Student: The target is a bacterial calcium binding protein: MTPPNRAALAALVAEATVDCYNDSECVTGFYTMLDEHLVLPFQTFVSGTEVTVSGIDLTAEECIAVICVRGQWRQRIPILDLPLPTPPPAGAQWVEAYRHWLR

The starting nanobody is: EVQLLESGGGLVQPGGSLRLSCAASGFTFEFHYMSWVRQAPGKGPEWVSGISPFDGITYYADSVKGRFTISRDNSKNTLYLQMNSLRAEDTAVYYCAKGGYPGRRLSPAYRGQGTLVTVSS

Here is the predicted structure of the unmutated complex.
């Protein structure tokens, strides 16, 4: 999938942050878009180990995180720290919009 | 495709209790944040409670803290809401939702048809 250009990212940011009046509401907005549109599961490599990204969560600290699984092992990793595979999963443009918004 | 079916609603007196259940299918229940959202007659939807799929941490709207308890049973793909010390203002249709974090609109594709709770003397 081709990475979005800056205009496309700005449009995604505007959509995710509609009706938001503070950063906390904006984070919840990006979480909602990711929960609805990021296609799970997908596989990626974290520190050289293949893991399956199986879920998405919003922590009490307002961190958007993914649930990574390998066998019986589970870990929650901040989504912006997650290496995306090539090609990225459908809905990955929302990860890039969130990253863009935080700059 | 996401299917959610709420049950357990009914008529109850103030101060009473009800336990709502939500049977889930069409997705990997154990990996998803789940929530309860309610809609009182003539009002917009109100987020009630949520539960994290990872660590089981629960979240509550201030209006229900201390009275309601959300829980899940991943082996049965079932979400629960225990409602105690019910008040007339708790009267609403209660929806089970996949996702549904507070302050965000919830697509009908990710909620059930709802179960009616009426609190009246």
């Amino acid at each position: 999938m081709t990475p979005p250009n800056r205009a496309a990212l700005a449009a995604l940011v505007a959509e995710a942050t509609v009706d938001c009046y503070n950063d906390s509401e904006c984070v919840t907005g990006f979480y909602t878009m990711l929960d609805e549109h990021l296609v799970l599961p997908f596989q990626t490599f974290v520190s050289g180990t293949e893991v399956t990204v199986s879920g998405i969560d919003l922590t009490a600290e307002e961190c958007i995180a993914v649930i990574c699984v390998r066998g019986q092992w589970r870990q929650r990793i901040p989504i912006l720290d997650l290496p995306l595979p090539t090609p990225p999963p459908a809905g990955a443009q929302w990860v890039e919009a969130y990253r863009h918004w935080l700059r | 495709e996401v299917q959610l079916l709420e049950s357990g609603g009914g008529l109850v007196q103030p101060g009473g209790s009800l336990r709502l259940s939500c049977a889930a299918s069409g997705f990997t229940f154990e990996f998803h944040y789940m929530s309860w959202v309610r809609q009182a007659p003539g009002k917009g939807p109100e987020w009630v409670s949520g539960i994290s799929p990872f660590d089981g941490i629960t979240y509550y709207a201030d209006s229900v803290k201390g009275r309601f308890t959300i829980s899940r049973d991943n082996s049965k793909n079932t979400l629960y809401l225990q409602m105690n010390s019910l008040r007339a203002e708790d009267t609403a249709v209660y929806y089970c939702a996949k996702g549904g974090y507070p302050g965000r609109r919830l697509s009908p594709a990710y909620r059930g048809q709802g179960t009616l709770v009426t609190v009246s003397s």

Tutor: Every structure and binding effect here is a computed prediction, presumably a reasonable guess, but not a measurement.

Student: The first candidate is P102R in the binder's CDR3, where the proline only grazes target T28. What happens?

Tutor: Predicted binding is stronger, so this becomes the working design. R102 forms a salt bridge with target E62, while binder R104 loses a hydrogen bond to the backbone of target A16. A long, positive side chain probably suits this acidic surface.

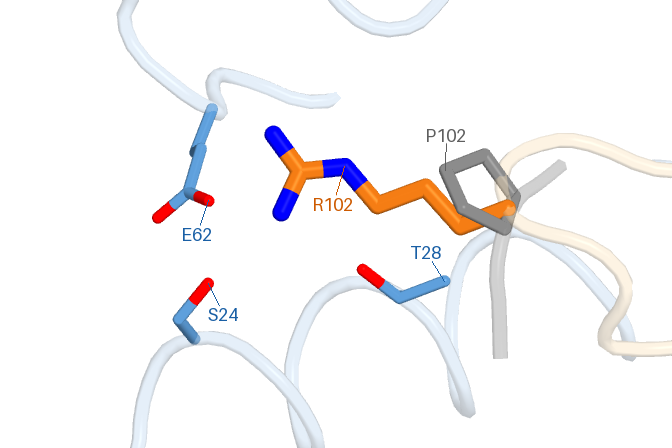
P102R near target S24, T28 and E62, with the old side chain gray, the new one orange and target residues blue. Each close-up shows one of several predicted models, with close polar atoms joined by dashes; the discussion ignores those that don't recur across predictions.

Student: Nearby, binder R105 has a salt bridge with target E36. What does R105P do?

Tutor: Predicted affinity falls, and R105 stays. Proline finds no lasting contact, although binder R104 regains its bond to target A16. Losing the charge pair is the likely cost, and proline may also constrain the loop.

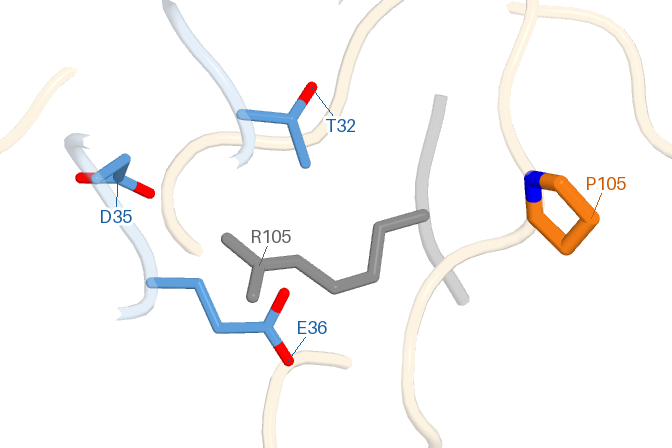
R105P with target T32, D35 and E36.

Student: In CDR2, D55 pairs with target R76 but also sits near the like charge of target D57. How does D55Q fare?

Tutor: Predicted binding is far weaker, so the swap is dropped. The binder cannot be placed reliably, leaving no new contacts to interpret. Attraction to R76 may well matter more than repulsion from D57.

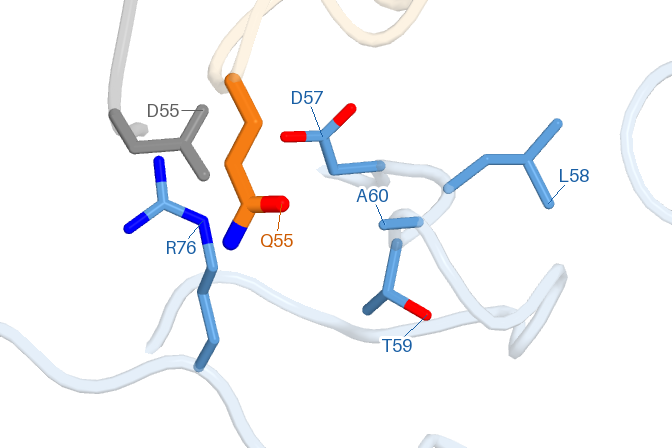
D55Q with target D57, T59 and R76 among its neighbors.

Student: Y59, also in CDR2, rests against target A60 and hydrogen-bonds to its backbone. What about Y59H?

Tutor: It lowers predicted affinity, and tyrosine remains. Histidine instead touches target L58 and bonds to the backbone of target T59. Binder Y33 gains contact with target Y31 and L58, and binder I57 with A60, while binder Y101 leaves L58. The shorter ring apparently cannot reproduce tyrosine's hold on A60.

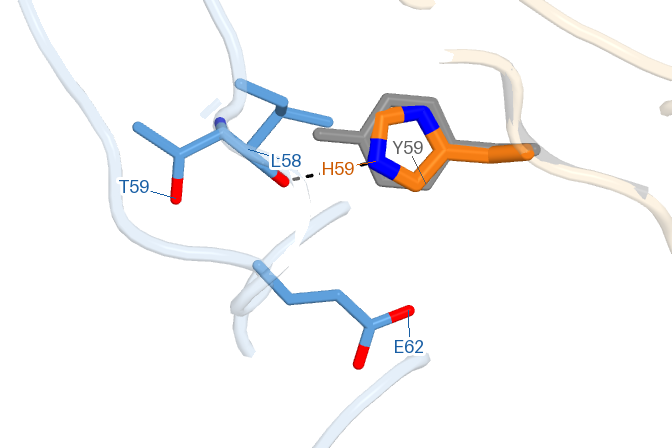
Y59H near target L58, T59 and E62, with the old binder laid onto the new pose.

Student: Suppose Y59F comes together with F31L in CDR1, where the phenylalanine lies against target S54, I67 and V69?

Tutor: Predicted affinity falls sharply, and neither swap is kept. The binder shifts, with L31 just brushing target S54, G55 and R74, and F59 lying along target L58, T59 and A60 without the hydrogen bond. Poorer packing at 31, the missing hydroxyl at 59, or both could be responsible.

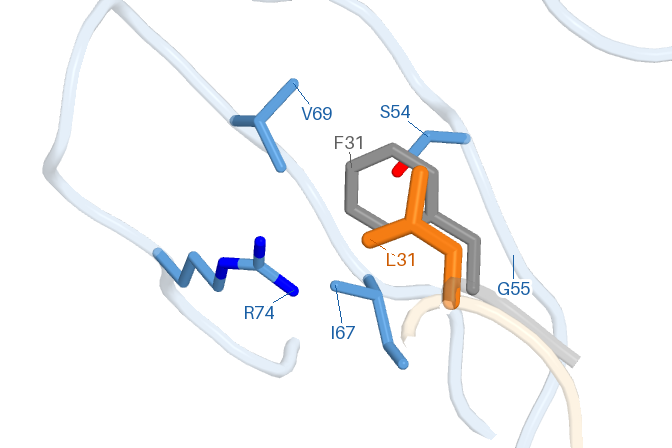
F31L with target S54, G55, I67, V69 and R74.

Student: P53 in CDR2 sits against target D57 and I67. What comes of P53K?

Tutor: Much weaker predicted binding, so proline stays. No dependable bound arrangement emerges. Lysine might seem a good partner for D57, but this spot probably needs proline's compact shape and restricted backbone.

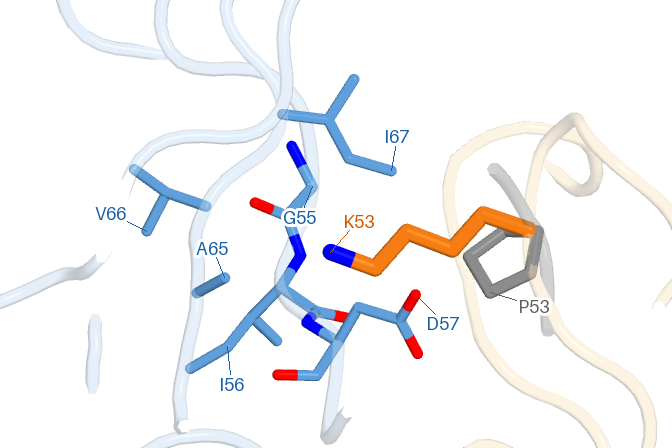
P53K laid onto the earlier design's pose, near target I56, D57 and I67.

Student: G100 in CDR3 has no consistent contact with the target. And G100V?

Tutor: Predicted affinity rises, and V100 joins R102 in the working design. Valine nestles against target Y31 and L58. Binder Y101 loses L58 and R102 loses its bridge to target E62, so the new hydrophobic packing seems to outweigh both losses.

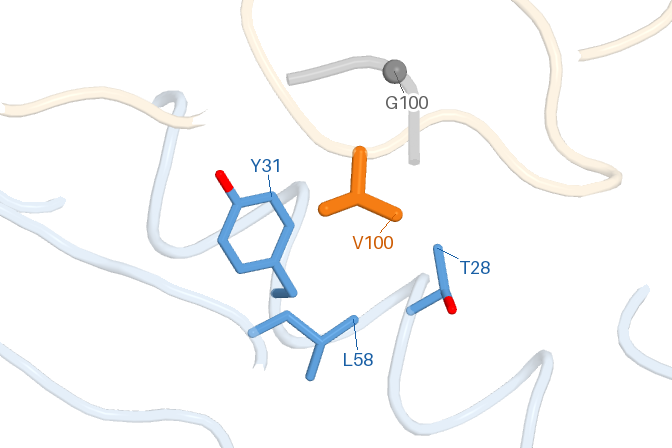
G100V near target T28, Y31 and L58, with the old binder laid onto the new pose.

Student: Another candidate combines F31Q and Y110K. Binder F31 covers target S54, I67 and V69, and Y110 in CDR3 leans on target E36. How does it compare?

Tutor: Its predicted binding is far weaker, and both swaps are discarded. K110 keeps E36 and adds a salt bridge to target D35, but Q31 retains only S54. Uncovering the hydrophobic I67 and V69 is a plausible cause, though the two effects cannot be separated.

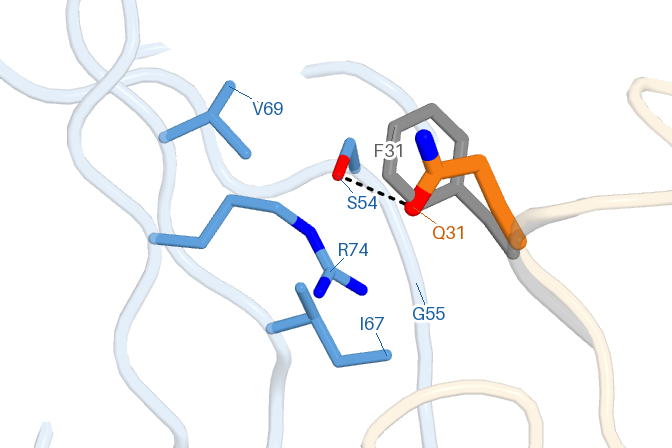
F31Q beside target S54, I67 and V69.

Student: What if F31W alone puts a larger ring on that same patch?

Tutor: Predicted binding is weaker, so F31 stays. Tryptophan keeps the same partners and also reaches target R74. The contacts do not explain the loss; perhaps the bulkier ring fits less comfortably.

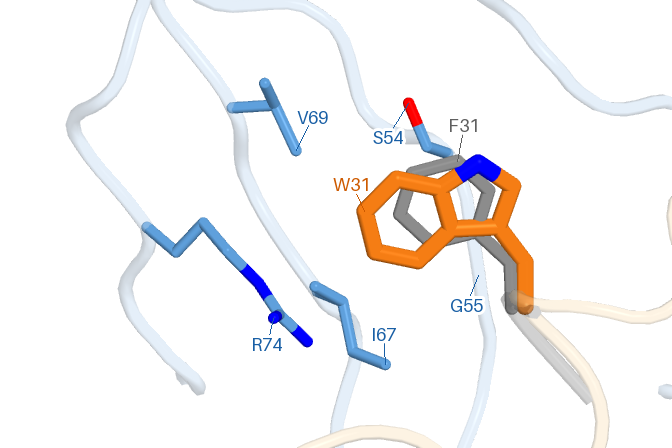
F31W with target S54, I67, V69 and R74.

Student: And F31Y with F54Y? In CDR2, F54 lies across target I67, R74, Q75 and R76.

Tutor: Predicted affinity is about the same, and the working design keeps its phenylalanines. Each tyrosine preserves the old contacts, suggesting that the six-membered rings do the work and the hydroxyls are tolerated.

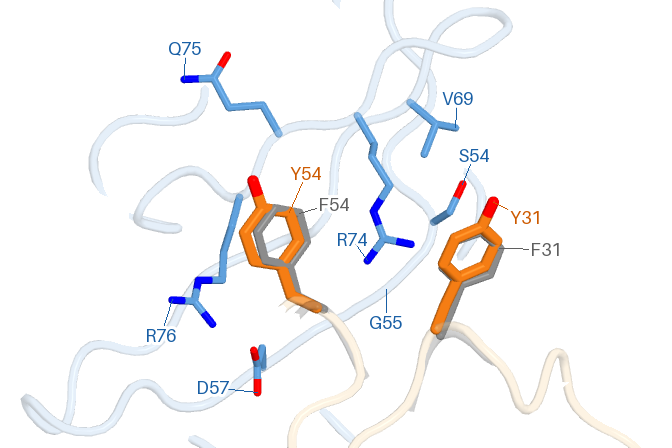
F31Y and F54Y with target S54, V69, R74, Q75 and R76.

Student: Y33 in CDR1 only skims target Y31, I56, D57 and L58. Does Y33F matter?

Tutor: Predicted binding is essentially unchanged, and the swap is not adopted. Phenylalanine makes the same light contacts, so the hydroxyl probably contributes little.

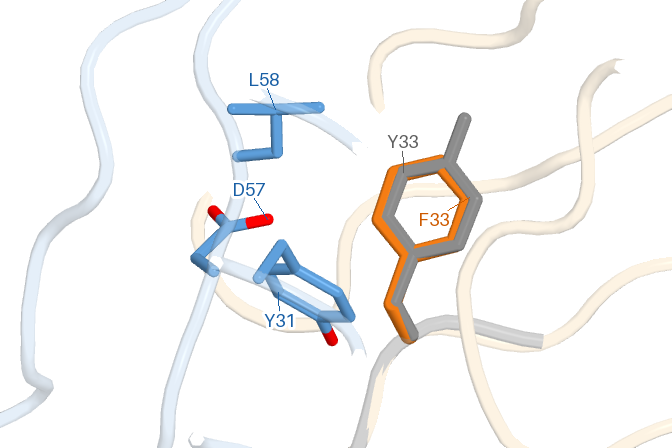
Y33F with target Y31, D57 and L58.

Student: How about Y33W at that lightly touching position?

Tutor: Predicted affinity again holds level, so Y33 remains. Tryptophan presses against target D57 and hydrogen-bonds to it and to the backbone of target L58. Binder V100 and R104 also pick up target T28 and T32, respectively. These extra contacts bring no evident benefit.

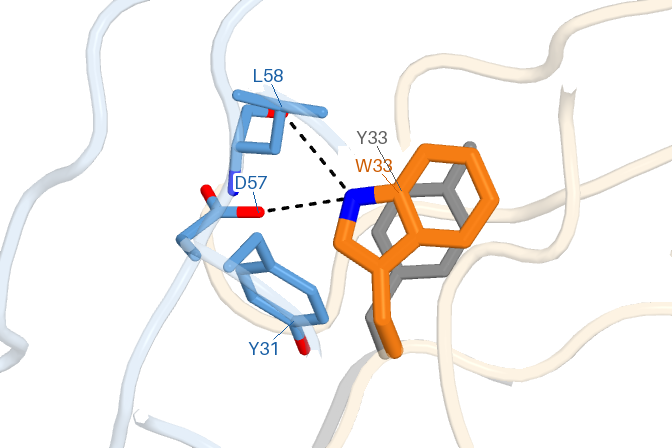
Y33W with target Y31, D57 and L58.

Student: What does F54R do, replacing the ring that spans target I67 and R74 to R76?

Tutor: Predicted affinity falls steeply, and F54 is retained. The complex is too uncertain to read contacts from. Presumably arginine gives up the ring's packing while bringing positive charge close to two target arginines.

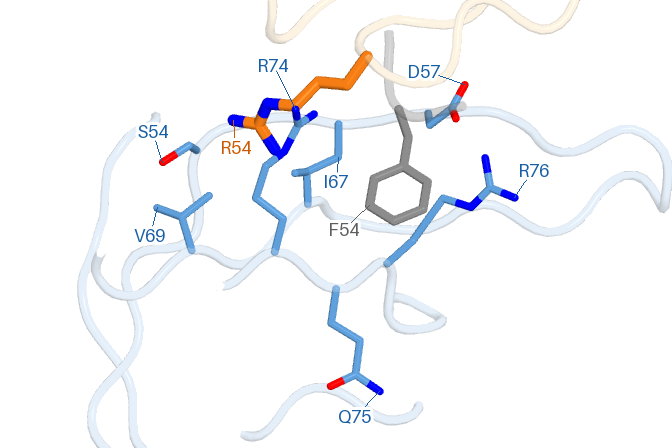
F54R laid onto the earlier design's pose, near target I67, R74, Q75 and R76.

Student: P53G removes the side chain that meets target D57 and I67. What follows?

Tutor: Predicted binding is much weaker, so P53 stays. The backbones of binder G53 and F54 now hydrogen-bond to D57, while binder S52 loses its own bond to it. Like the lysine result, this suggests that proline both fills a small space and shapes the loop.

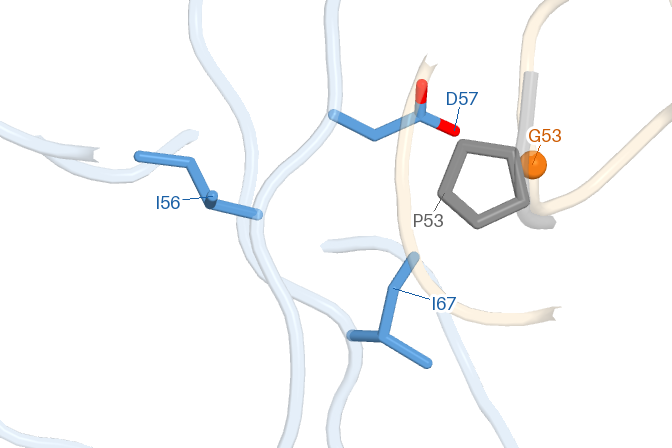
P53G with target I56, D57 and I67.

Student: Take S52R with G99Q. S52 in CDR2 hydrogen-bonds to target D57, and G99 in CDR3 just reaches target Y31 and D35.

Tutor: That candidate has far lower predicted affinity and is set aside. It yields no trustworthy placement on the target. Both swaps replace small residues with long ones, so crowding is plausible at either site.

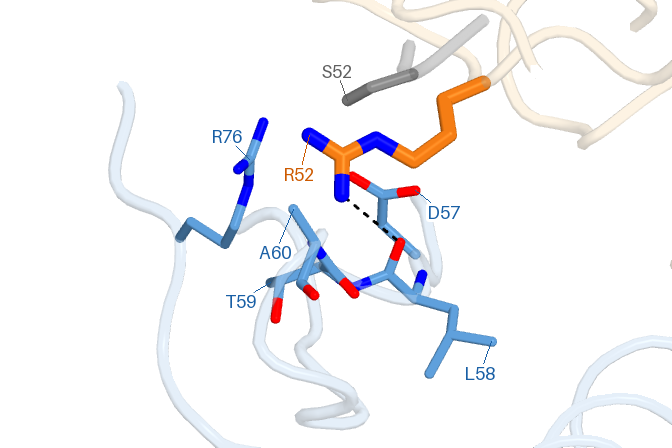
S52R with target D57, L58, T59, A60 and R76.

Student: What about H32R with Y101L? H32 in CDR1 grazes target D35, and Y101 in CDR3 now has no stable partner.

Tutor: Predicted binding is stronger, and both swaps enter the working design. R32 forms a salt bridge with D35, hydrogen-bonds to its backbone and rests on target I56, whereas L101 only brushes target T28. Binder F31 gains a backbone-to-backbone bond with I56, R102 bonds to the backbone of target E15, and V100 trades target L58 for T28. The new charge pair is an appealing explanation, but neither swap is seen alone.

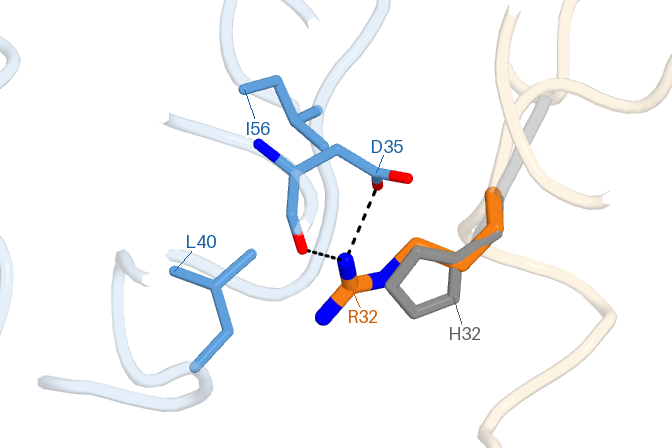
H32R with target D35, L40 and I56.

Student: Now P53N with G103N. The proline still meets target D57 and I67, and G103 in CDR3 lightly touches target T28. What is the result?

Tutor: A large fall in predicted affinity, so neither is carried forward. N53 keeps D57 and bonds to the backbone of target I56, but loses I67. N103 bonds to the backbone of target V18 and touches target D19, whose backbone gains a bond from binder R104. Losing proline may outweigh all this, as the other swaps at 53 suggest, although G103N could share the blame.

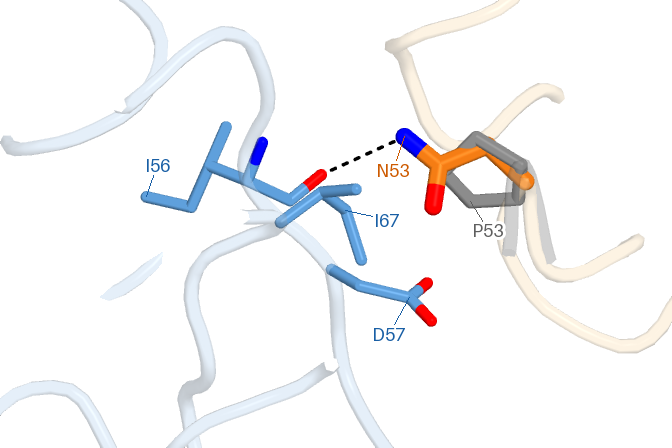
P53N with target I56, D57 and I67.

Student: How does R32K do alongside S52R? Binder R32 holds target D35 and I56, and S52 bonds to target D57.

Tutor: Predicted binding is far weaker, leaving the working design as it is. No reliable complex is predicted. Both candidates containing S52R fare badly, which hints that arginine does not fit there, but each carries a second swap.

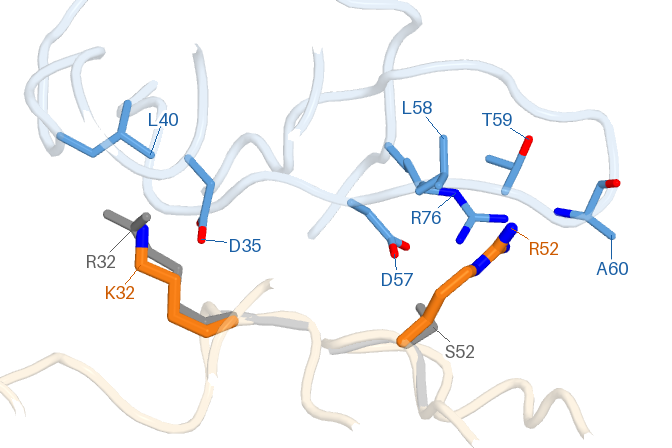
S52R and R32K laid onto the earlier design's pose, near target D35, L40, D57 and R76.

Student: And I57T with V100L? I57 in CDR2 has no persistent contact, while binder V100 sits against target T28 and Y31.

Tutor: Predicted affinity rises, and both are kept. T57 likewise has no persistent contact, and L100 has the same partners as valine. Binder R102 gains target M33 but loses a bond to the backbone of target A16, and binder R105 gains target V18. Leucine may fill the space better, or threonine may suit an exposed position; the contacts do not settle it.

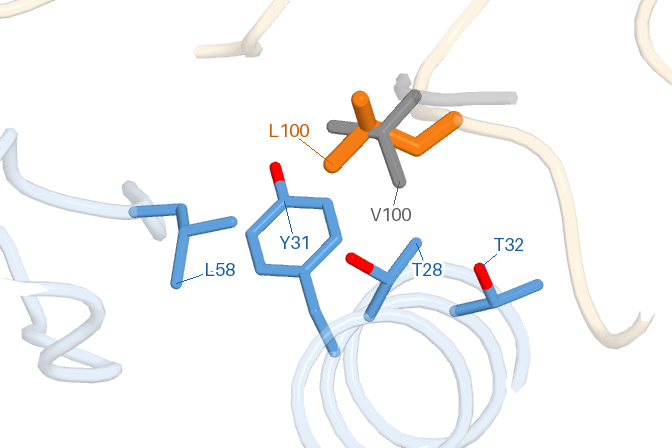
V100L with target T28, Y31, T32 and L58.

Student: Which design ranks best overall?

Tutor: The one carrying H32R, I57T, G100L, Y101L and P102R. Its predicted binding is far stronger than the starting nanobody's, and its interface is modelled with confidence.

Its sequence is: EVQLLESGGGLVQPGGSLRLSCAASGFTFEFRYMSWVRQAPGKGPEWVSGISPFDGTTYYADSVKGRFTISRDNSKNTLYLQMNSLRAEDTAVYYCAKGLLRGRRLSPAYRGQGTLVTVSS

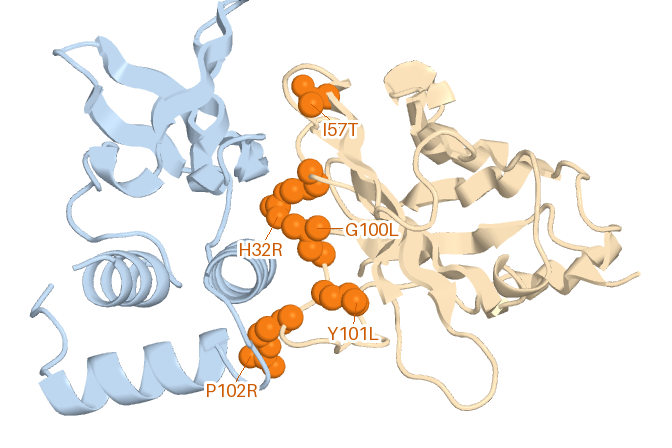
The whole final complex, with the target pale blue, the binder pale orange and side chains that differ from the start as orange spheres.

Student: So what does this target want from a binder?

Tutor: Against the target's strands, the predictions favor six-membered aromatic rings at binder positions 31 and 54, around target I67, with phenylalanine and tyrosine doing about equally well. In CDR2 they also favor proline at 53, a small hydrogen-bonding S52 facing target D57, an acidic D55 facing target R76, and Y59 reaching the backbone of target A60.

On the helical side, they favor an aliphatic side chain at binder position 100, against target T28 and Y31, with positive residues nearby. In the best design, binder R32 and K98 pair with target D35, R104 with target E25, and R105 with target D19. Binder R102 lies along target A16, G29, T32 and M33 and bonds to the backbone of target E15.

The predictions argue against replacing the binder's P53, putting arginine at 54, glutamine at 55, histidine at 59 or proline at 105, or enlarging 31 to tryptophan. Less certainly, since the evidence comes from paired swaps, they disfavor a nonaromatic residue at 31 and arginine at 52. They favor keeping the ring packing and the shape of CDR2 over adding hydrogen bonds at their expense.